The target was the dinitrogenase iron-molybdenum cofactor biosynthesis protein.

Target sequence: MGKRIVVPVLEDKGLDSKLSAHFGRSPYFAVVDIDESGEVIDVKVEPNRGEHFGGGRKARDIVLAYKPDSVIVLNIGPGAIAGLREAGVKVFRAKASSLRETVLSYWRGELEELDEACENPRHEGMHKL

Starting antibody Fv, numbered sequentially along each chain: VH: QVQLQQSAAELARPGASVKMSCKASGYNFSLRDYHWVKQRPGQGLEWIGYISAAFDIAEYNQNFKDKTTLTADKSSSTAYMQLNSLTSEDSAVYYCARKGTGGALEYWGQGTLVTVSA VL: DIVLTQSPASLAVSLGQRATISCRASESLLKEGKNYLNWFQQTPGQPPKLLIYGASNLASGVPARFSGSGSGTDFSLNIHPMEEDDTAMYFCQQSKSQHLTFGGGTKLEIK

Backbone model:
């Protein structure tokens, strides 16, 4: 069985798209299908209609409708992580601004998986003062 | 409909190089991997490697890593295989192929015959 | 590399009878509930044609007299009833590893 990943992106240039720094306010989502050997078999870039209606919650609902296995982001809030993970969707932190490099790093297992603790103020704020 | 059209037969001398092509049509060339397979007359099938058009990365069977170079040209939707330092053992039909249903090599080109003779 | 051993190397079968070809893998081809073993038919001068994928799934346009079975390391291709058009070479192929490999082939003939 292959994998479907969703990545917030700034533009509709397929694998040449650059990642968006923001999940909820991303102008687009790239939906990437990868087969069981790591071969990319489809890439679709879809506008984020939730961008105009309150960001994170609408974006999460839109992303979940694609039925992804994973979402890969540069930045995301802990509420959105929690919502995605509750739905069984893994969340990873991107290390590059290129969708192409991000997909390759995901398949190679090189990306850090995120949970609520990684992005939760308790994880960071309680120890920072 | 997926189609893979291979270049014409090659006749070469020992020590030379040949470069053959595999032109794809009927789908998005720039996302897929293009596999190459060798078959000597009356013999079995031998996997050479693949070139990923999506990532510009080639993977090789170790028996072929010093013999072959796999490349892809997205602008012409064409995958290439170059065979170097030819010997009589390189005389074979060379197929290009692409995965399809269930990850199996479902789509095959018609093959390119390479004949190496003194 | 994953080694695939086919047997027999050659087989002659009467029209209407059953042909059985075996493929044994040097390691399990089972991953996440799926077997990455495929079967191909090849007639002289033609590229291989996919018959079976995932050990037991019939490829599009392939007659139902072809069937595949097995799991893990031991697999079989079955042809019943044998017909004249089935005279060909048959190969198993594994796609579990990114380094694909083929079985040595079985020549099937009408007797």
């Amino acid at each position: 069985m292959g994998k479907r990943i969703v990545v917030p992106v700034l533009e509709d240039k397929g694998l040449d798209s650059k990642l968006s720094a923001h999940f909820g306010r991303s102008p687009y989502f790239a939906v990437v299908d990868i087969d069981e050997s790591g071969e990319v078999i489809d890439v679709k870039v879809e506008p984020n209609r939730g961008e105009h209606f309150g960001g994170g919650r609408k974006a999460r609902d839109i992303v979940l409708a694609y039925k992804p296995d994973s979402v890969i982001v540069l930045n995301i809030g802990p509420g959105a992580i929690a919502g995605l993970r509750e739905a069984g969707v893994k969340v990873f932190r991107a290390k590059a601004s290129s969708l192409r490099e991000t997909v390759l790093s995901y398949w190679r297992g090189e990306l850090e998986e995120l949970d609520e603790a990684c992005e939760n103020p308790r994880h960071e704020g309680m120890h920072k003062l | 409909q997926v189609q893979l059209q291979q270049s014409a037969a090659e006749l070469a001398r020992p020590g030379a190089s040949v470069k053959m092509s595999c032109k794809a049509s009927g789908y998005n060339f720039s996302l897929r991997d293009y596999h190459w397979v060798k078959q000597r007359p009356g013999q079995g099938l031998e996997w050479i490697g693949y070139i990923s058009a999506a990532f510009d990365i080639a993977e090789y069977n170790q028996n072929f890593k010093d013999k072959t170079t796999l490349t892809a040209d997205k602008s012409s939707s064409t995958a290439y295989m170059q065979l170097n330092s030819l010997t009589s053992e390189d005389s074979a039909v060379y197929y290009c192929a692409r995965k399809g249903t269930g990850g199996a090599l479902e789509y095959w080109g018609q093959g390119t015959l390479v004949t190496v003779s003194a | 590399d994953i080694v695939l051993t086919q047997s027999p190397a050659s087989l002659a079968v009467s029209l209407g009878q059953r042909a059985t070809i075996s493929c044994r893998a040097s390691e399990s081809l089972l991953k996440e509930g799926k077997n990455y073993l495929n079967w191909f038919q090849q007639t002289p001068g033609q590229p291989p044609k996919l018959l079976i994928y995932g050990a037991s799934n019939l490829a599009s346009g392939v007659p139902a007299r072809f069937s595949g079975s097995g799991s893990g390391t031991d697999f079989s291709l079955n042809i019943h009833p044998m017909e004249e058009d089935d005279t060909a070479m048959y190969f198993c192929q594994q796609s579990k590893s990114q380094h694909l490999t083929f079985g040595g082939g079985t020549k099937l003939e009408i007797k």

Every structure and outcome described here was computed, and none was measured.

## Step 1: VH A54G and VL Y36F

Combining VH A54G with VL Y36F gave a much poorer predicted binder. VH A54, in CDR-H2, had made a backbone hydrogen bond to target R100, while VL Y36, in CDR-L1, had hydrogen-bonded to and rested against target E36. Glycine loosens a backbone and phenylalanine lacks a hydroxyl, so either mutation might have mattered, but the variant could not be placed reliably on the target. Both were discarded.

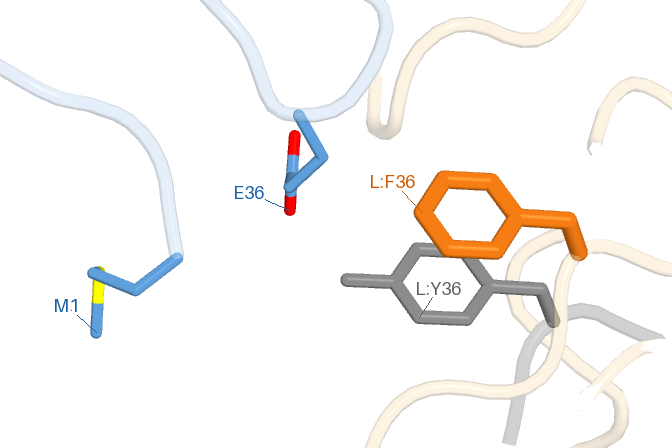
VL Y36F beside target M1 and E36, with the old side chain in gray, the new one in orange and target residues in blue. Throughout, dashed lines are the polar contacts of just the one model drawn; the description keeps to bonds found in a majority of the models.

## Step 2: VH I57W and VL K34Y

With VH I57W and VL K34Y, predicted affinity fell sharply. VH I57 in CDR-H2 had lain against L104 on a target helix, and VL K34 in CDR-L1 against target M1. The larger aromatic side chains may have crowded these sites, though the binding mode was too uncertain to show this. The starting sequence remained the working design.

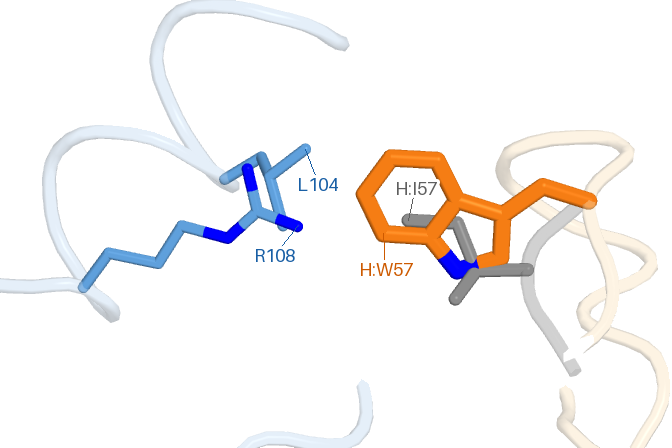
VH I57W with target L104 and R108.

## Step 3: VH R32K and VL Y36F

The pair VH R32K and VL Y36F was inferior by the score and was dropped. VH R32, in CDR-H1, had formed a salt bridge with target E39 and leaned on target I41; lysine only grazed E39. Neighboring VH L31 also lost contact with target D42. VL F36 still lay against target E36, but without the hydrogen bond. With polar contacts lost on both chains, the cost could not be assigned to either mutation.

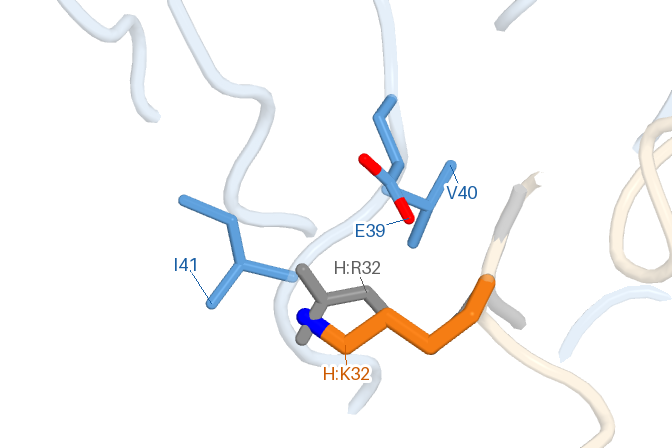
VH R32K with target E39, V40 and I41.

## Step 4: VH N28D

VH N28D produced a better predicted binder. Neither asparagine nor aspartate at this CDR-H1 position made lasting contact with the target, so the contacts did not explain the gain. The mutation entered the working design.

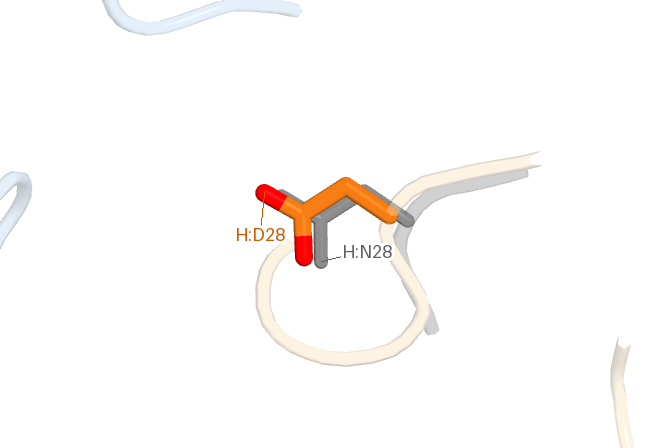
VH N28D, with no target residue near enough to be drawn.

## Step 5: VH D33M and VH K99R

Together, VH D33M and VH K99R were predicted to be tolerated, with little net change. In CDR-H1, methionine kept the backbone hydrogen bond and close contact that VH D33 had made with target E39, while removing a negative charge from beside that glutamate. In CDR-H3, arginine gave up the hydrogen bond from VH K99 to target S37 and only brushed S37 and E39. A gain and a loss may have cancelled. Neither mutation was kept.

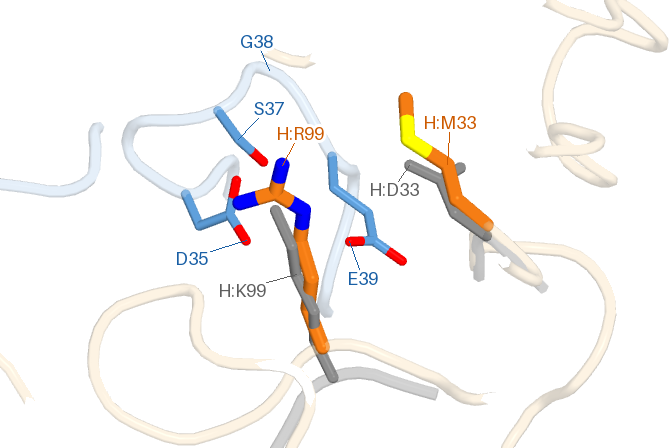
VH D33M and VH K99R with target D35, S37, G38 and E39.

## Step 6: VH A54E and VH F55W

A variant carrying VH A54E and VH F55W was far less likely to bind, by the model. VH F55, in CDR-H2, had nestled among target V40, R100, V103 and L104, a largely nonpolar site between a loop and a helix. Tryptophan may have been too bulky there, or glutamate may have disturbed the backbone bond from VH position 54 to target R100. No dependable complex emerged to distinguish these ideas, and the pair was rejected.

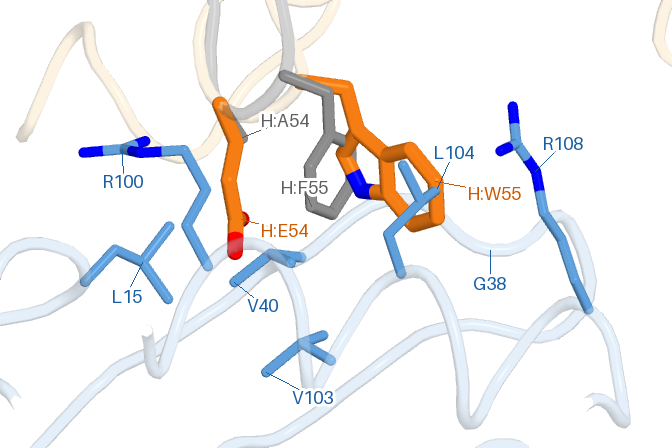
VH F55W and VH A54E, laid onto the earlier design's pose, with target L15, V40, R100, V103 and L104 among the residues drawn.

## Step 7: VH R32F

On its own, VH R32F was predicted to be severely damaging. Phenylalanine could in principle cover target I41, but it could not replace the arginine's salt bridge to target E39, and the model no longer settled on a binding mode. Nonpolar bulk appeared to be no substitute for the charged group, so arginine stayed.

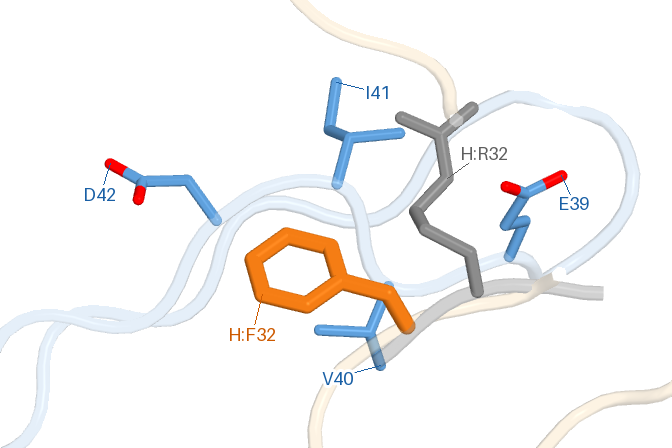
VH R32F with target E39, V40, I41 and D42.

## Step 8: VH G103Q and VL H99P

Predicted affinity rose when VH G103Q was introduced with VL H99P. VH G103, in CDR-H3, had made no persistent target contact, whereas glutamine hydrogen-bonded to target D35 and E36 and lay against E36. Its amide was a natural hydrogen donor for this acidic loop. VH K99 also gained a salt bridge to target E39, and VH A54 came into contact with target V40.

VL position 99, in CDR-L3, made no lasting contact as either histidine or proline. The glutamine offered the more visible explanation, but an indirect contribution from proline could not be excluded. Both joined the working design.

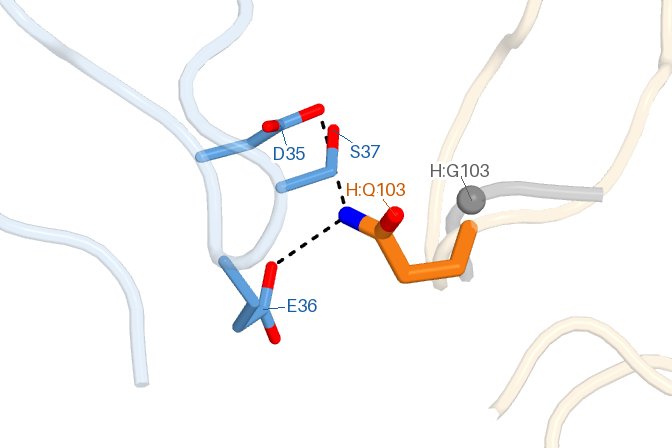
VH G103Q with target D35, E36 and S37.

## Step 9: VH F55N and VL K34V

Introducing VH F55N and VL K34V made the design far inferior by the score. The antibody adopted a different pose, in which VH N55 touched and hydrogen-bonded to target E101, away from the phenylalanine's former partners. VL K34 had by now formed a salt bridge with target E36, and valine made no stable contact in its place. One new hydrogen bond apparently could not repay the loss of a nonpolar anchor and a charge pair. Both mutations were set aside.

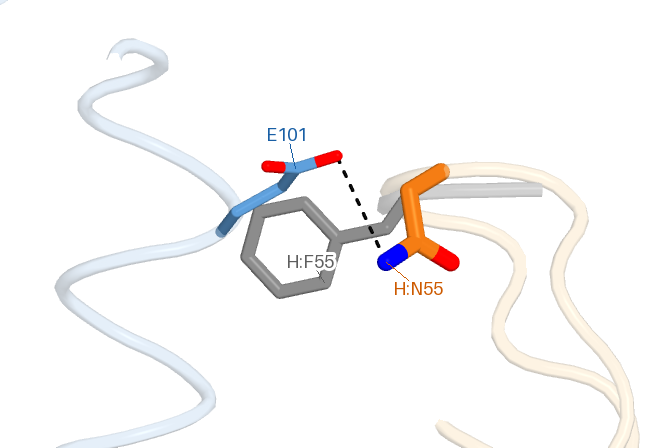
VH F55N with target E101, the old binder laid onto the new pose.

## Step 10: VH F55Y

The single mutation VH F55Y lowered predicted affinity steeply. Tyrosine still sat against target V40, V103 and L104 and added a hydrogen bond to the backbone of target G38, but it lost the contact with target R100. The hydroxyl may have shifted the ring within a snug site, or cost more to bury than its bond returned. Phenylalanine was retained.

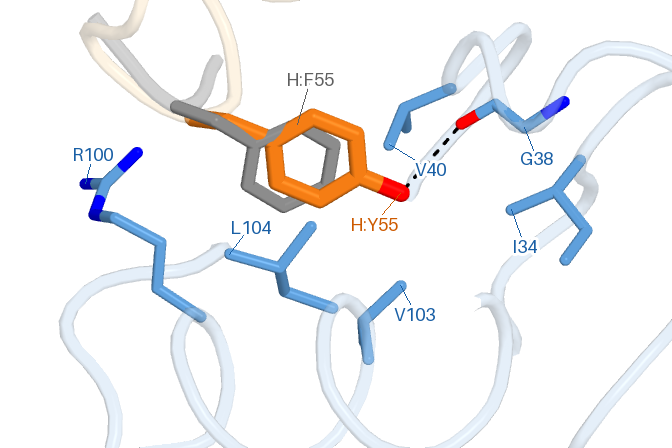
VH F55Y with target I34, G38, V40, R100, V103 and L104.

## Step 11: VH A54G and VH F55S

VH A54G with VH F55S yielded a much poorer predicted binder. These mutations removed the methyl group touching target V40 and the ring that filled the space beside target V103 and L104. The variant had no well-defined placement, consistent with too little nonpolar surface remaining on CDR-H2, although the two effects were not separated. Neither was adopted.

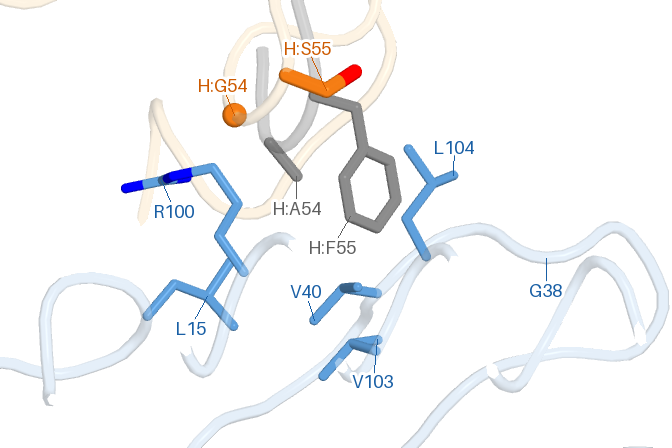
VH F55S and VH A54G, laid onto the earlier design's pose, with target L15, G38, V40, R100, V103 and L104.

## Step 12: VH R32K

Tested alone, VH R32K left the design less likely to bind, by the model. As in step 3, lysine made only a glancing contact with target E39, losing the salt bridge and the contact with target I41. VH L31 parted from target D42 and VH A54 from target V40, while VL E32 gained contact with target M1. Positive charge alone seemed insufficient; the reach and broad guanidinium group of arginine probably mattered too. The working design was unchanged.

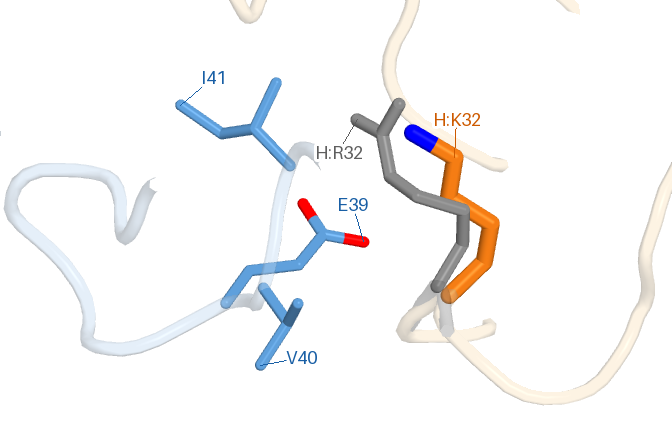
VH R32K with target E39, V40 and I41.

## Step 13: VH F55L

VH F55L was predicted to be highly damaging. Leucine preserved the hydrophobic character of the position, yet the model could no longer locate the antibody with confidence. The site formed by target V40, R100, V103 and L104 therefore seemed to need the size and flat shape of a phenyl ring. The mutation was discarded.

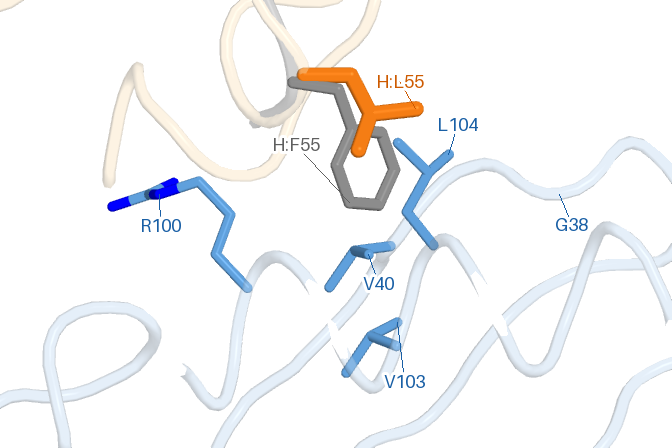
VH F55L, laid onto the earlier design's pose, with target G38, V40, R100, V103 and L104.

## Step 14: VH F55Y and VL Y36S

When VH F55Y was paired with VL Y36S, predicted affinity fell a long way. VL Y36 had been touching target E36 only lightly in the working design, and no trustworthy complex was obtained for the variant. Because VH F55Y had been very costly alone, the result said little about the serine. Neither was carried forward.

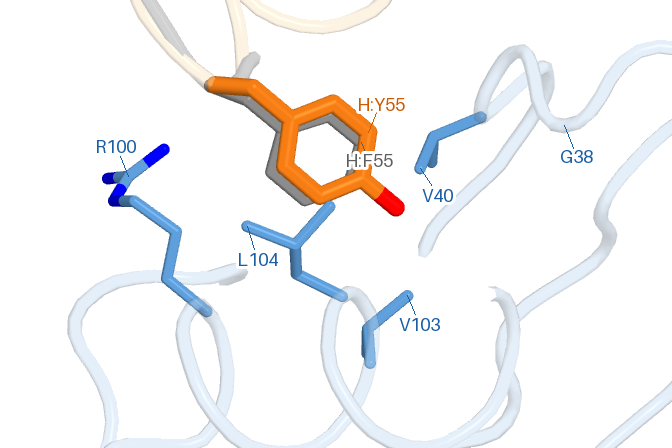
VH F55Y, laid onto the earlier design's pose, with target G38, V40, R100, V103 and L104.

## Step 15: VL E32L

The VL E32L variant was inferior by the score. The CDR-L1 glutamate had only skimmed target M1, and leucine formed no lasting contact at all. So small a change in contacts did not readily account for the decline. Glutamate was kept.

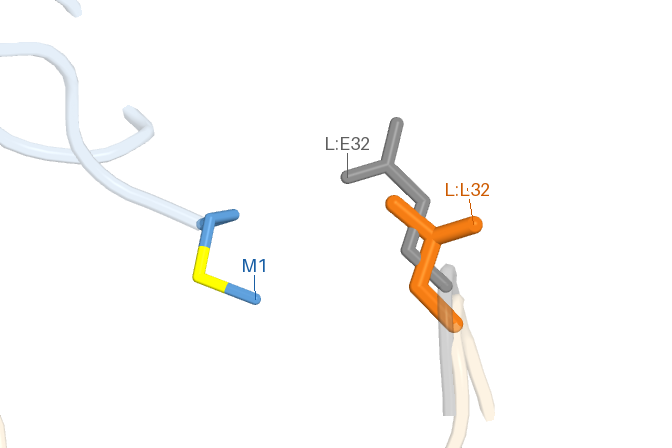
VL E32L with target M1.

## Step 16: VH D33G and VH K99M

The combination of VH D33G and VH K99M was much less likely to bind, by the model. Glycine preserved the backbone hydrogen bond to target E39 but lost the side-chain contact. VH K99 had formed salt bridges with target D35 and E39 and a hydrogen bond with target S37; uncharged methionine made none of these and scarcely reached E39. Losing that network was a plausible cause, though the glycine may have contributed. Both were rejected.

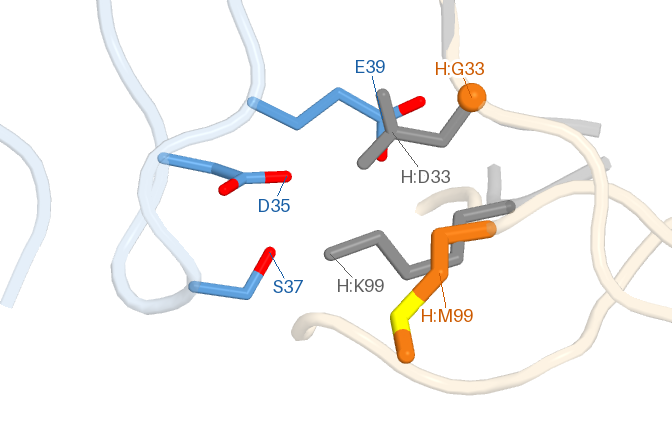
VH K99M and VH D33G with target D35, S37 and E39.

## Step 17: VH D33N

VH D33N was predicted to be advantageous. Asparagine, nearly the same shape as aspartate, kept both the backbone hydrogen bond and the close contact with target E39, but placed no negative charge beside it. Relief of repulsion was the likely benefit. Steps 5 and 16 had also removed this charge, but each had simultaneously replaced VH K99, which could have masked a gain. The mutation was added to the working design.

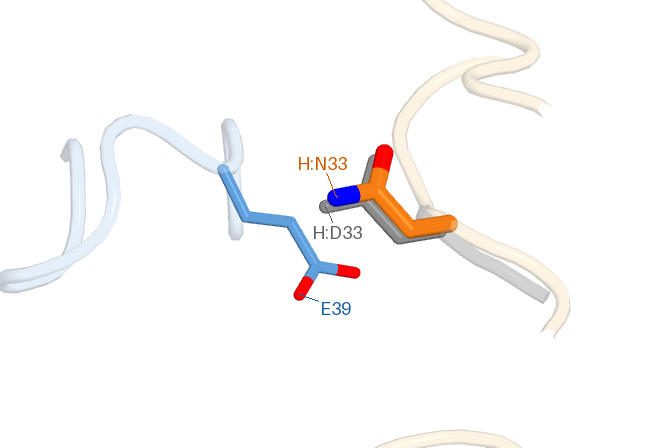
VH D33N with target E39.

## What the predictions favored

The best design carried VH N28D, VH D33N, VH G103Q and VL H99P. It was a far better predicted binder than the starting antibody, with a confidently modelled interface.

Final sequence: VH: QVQLQQSAAELARPGASVKMSCKASGYDFSLRNYHWVKQRPGQGLEWIGYISAAFDIAEYNQNFKDKTTLTADKSSSTAYMQLNSLTSEDSAVYYCARKGTGQALEYWGQGTLVTVSA VL: DIVLTQSPASLAVSLGQRATISCRASESLLKEGKNYLNWFQQTPGQPPKLLIYGASNLASGVPARFSGSGSGTDFSLNIHPMEEDDTAMYFCQQSKSQPLTFGGGTKLEIK

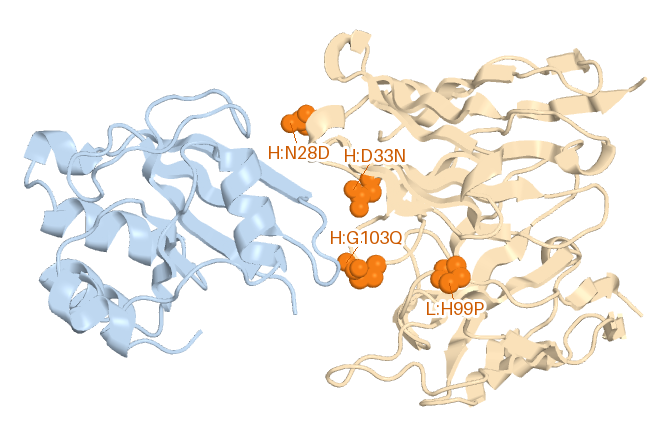
The whole final complex, with the target in pale blue, the binder in pale orange and the side chains that differ from the start as orange spheres.

At the target's nonpolar surface, the predictions favored phenylalanine at VH 55, set among target V40, R100, V103 and L104. VH A54 and VH I57 flanked it, and VH L31 covered target L15, V40, D42 and V43, although these three positions were never varied alone.

At the acidic loop from target D35 to E39, they favored positive charges and neutral hydrogen donors. Arginine at VH 32 paired with E39, lysine at VH 99 engaged D35, S37 and E39, and glutamine at VH 103 reached D35 and E36. VL K34 and VL Y36 also held E36, while an uncharged asparagine suited VH 33 beside E39.

The predictions argued against leaving a negative charge next to target E39, stripping positive charges from around that loop, or trusting conservative replacements at the anchors: lysine did not stand in for VH R32, nor tyrosine or leucine for VH F55.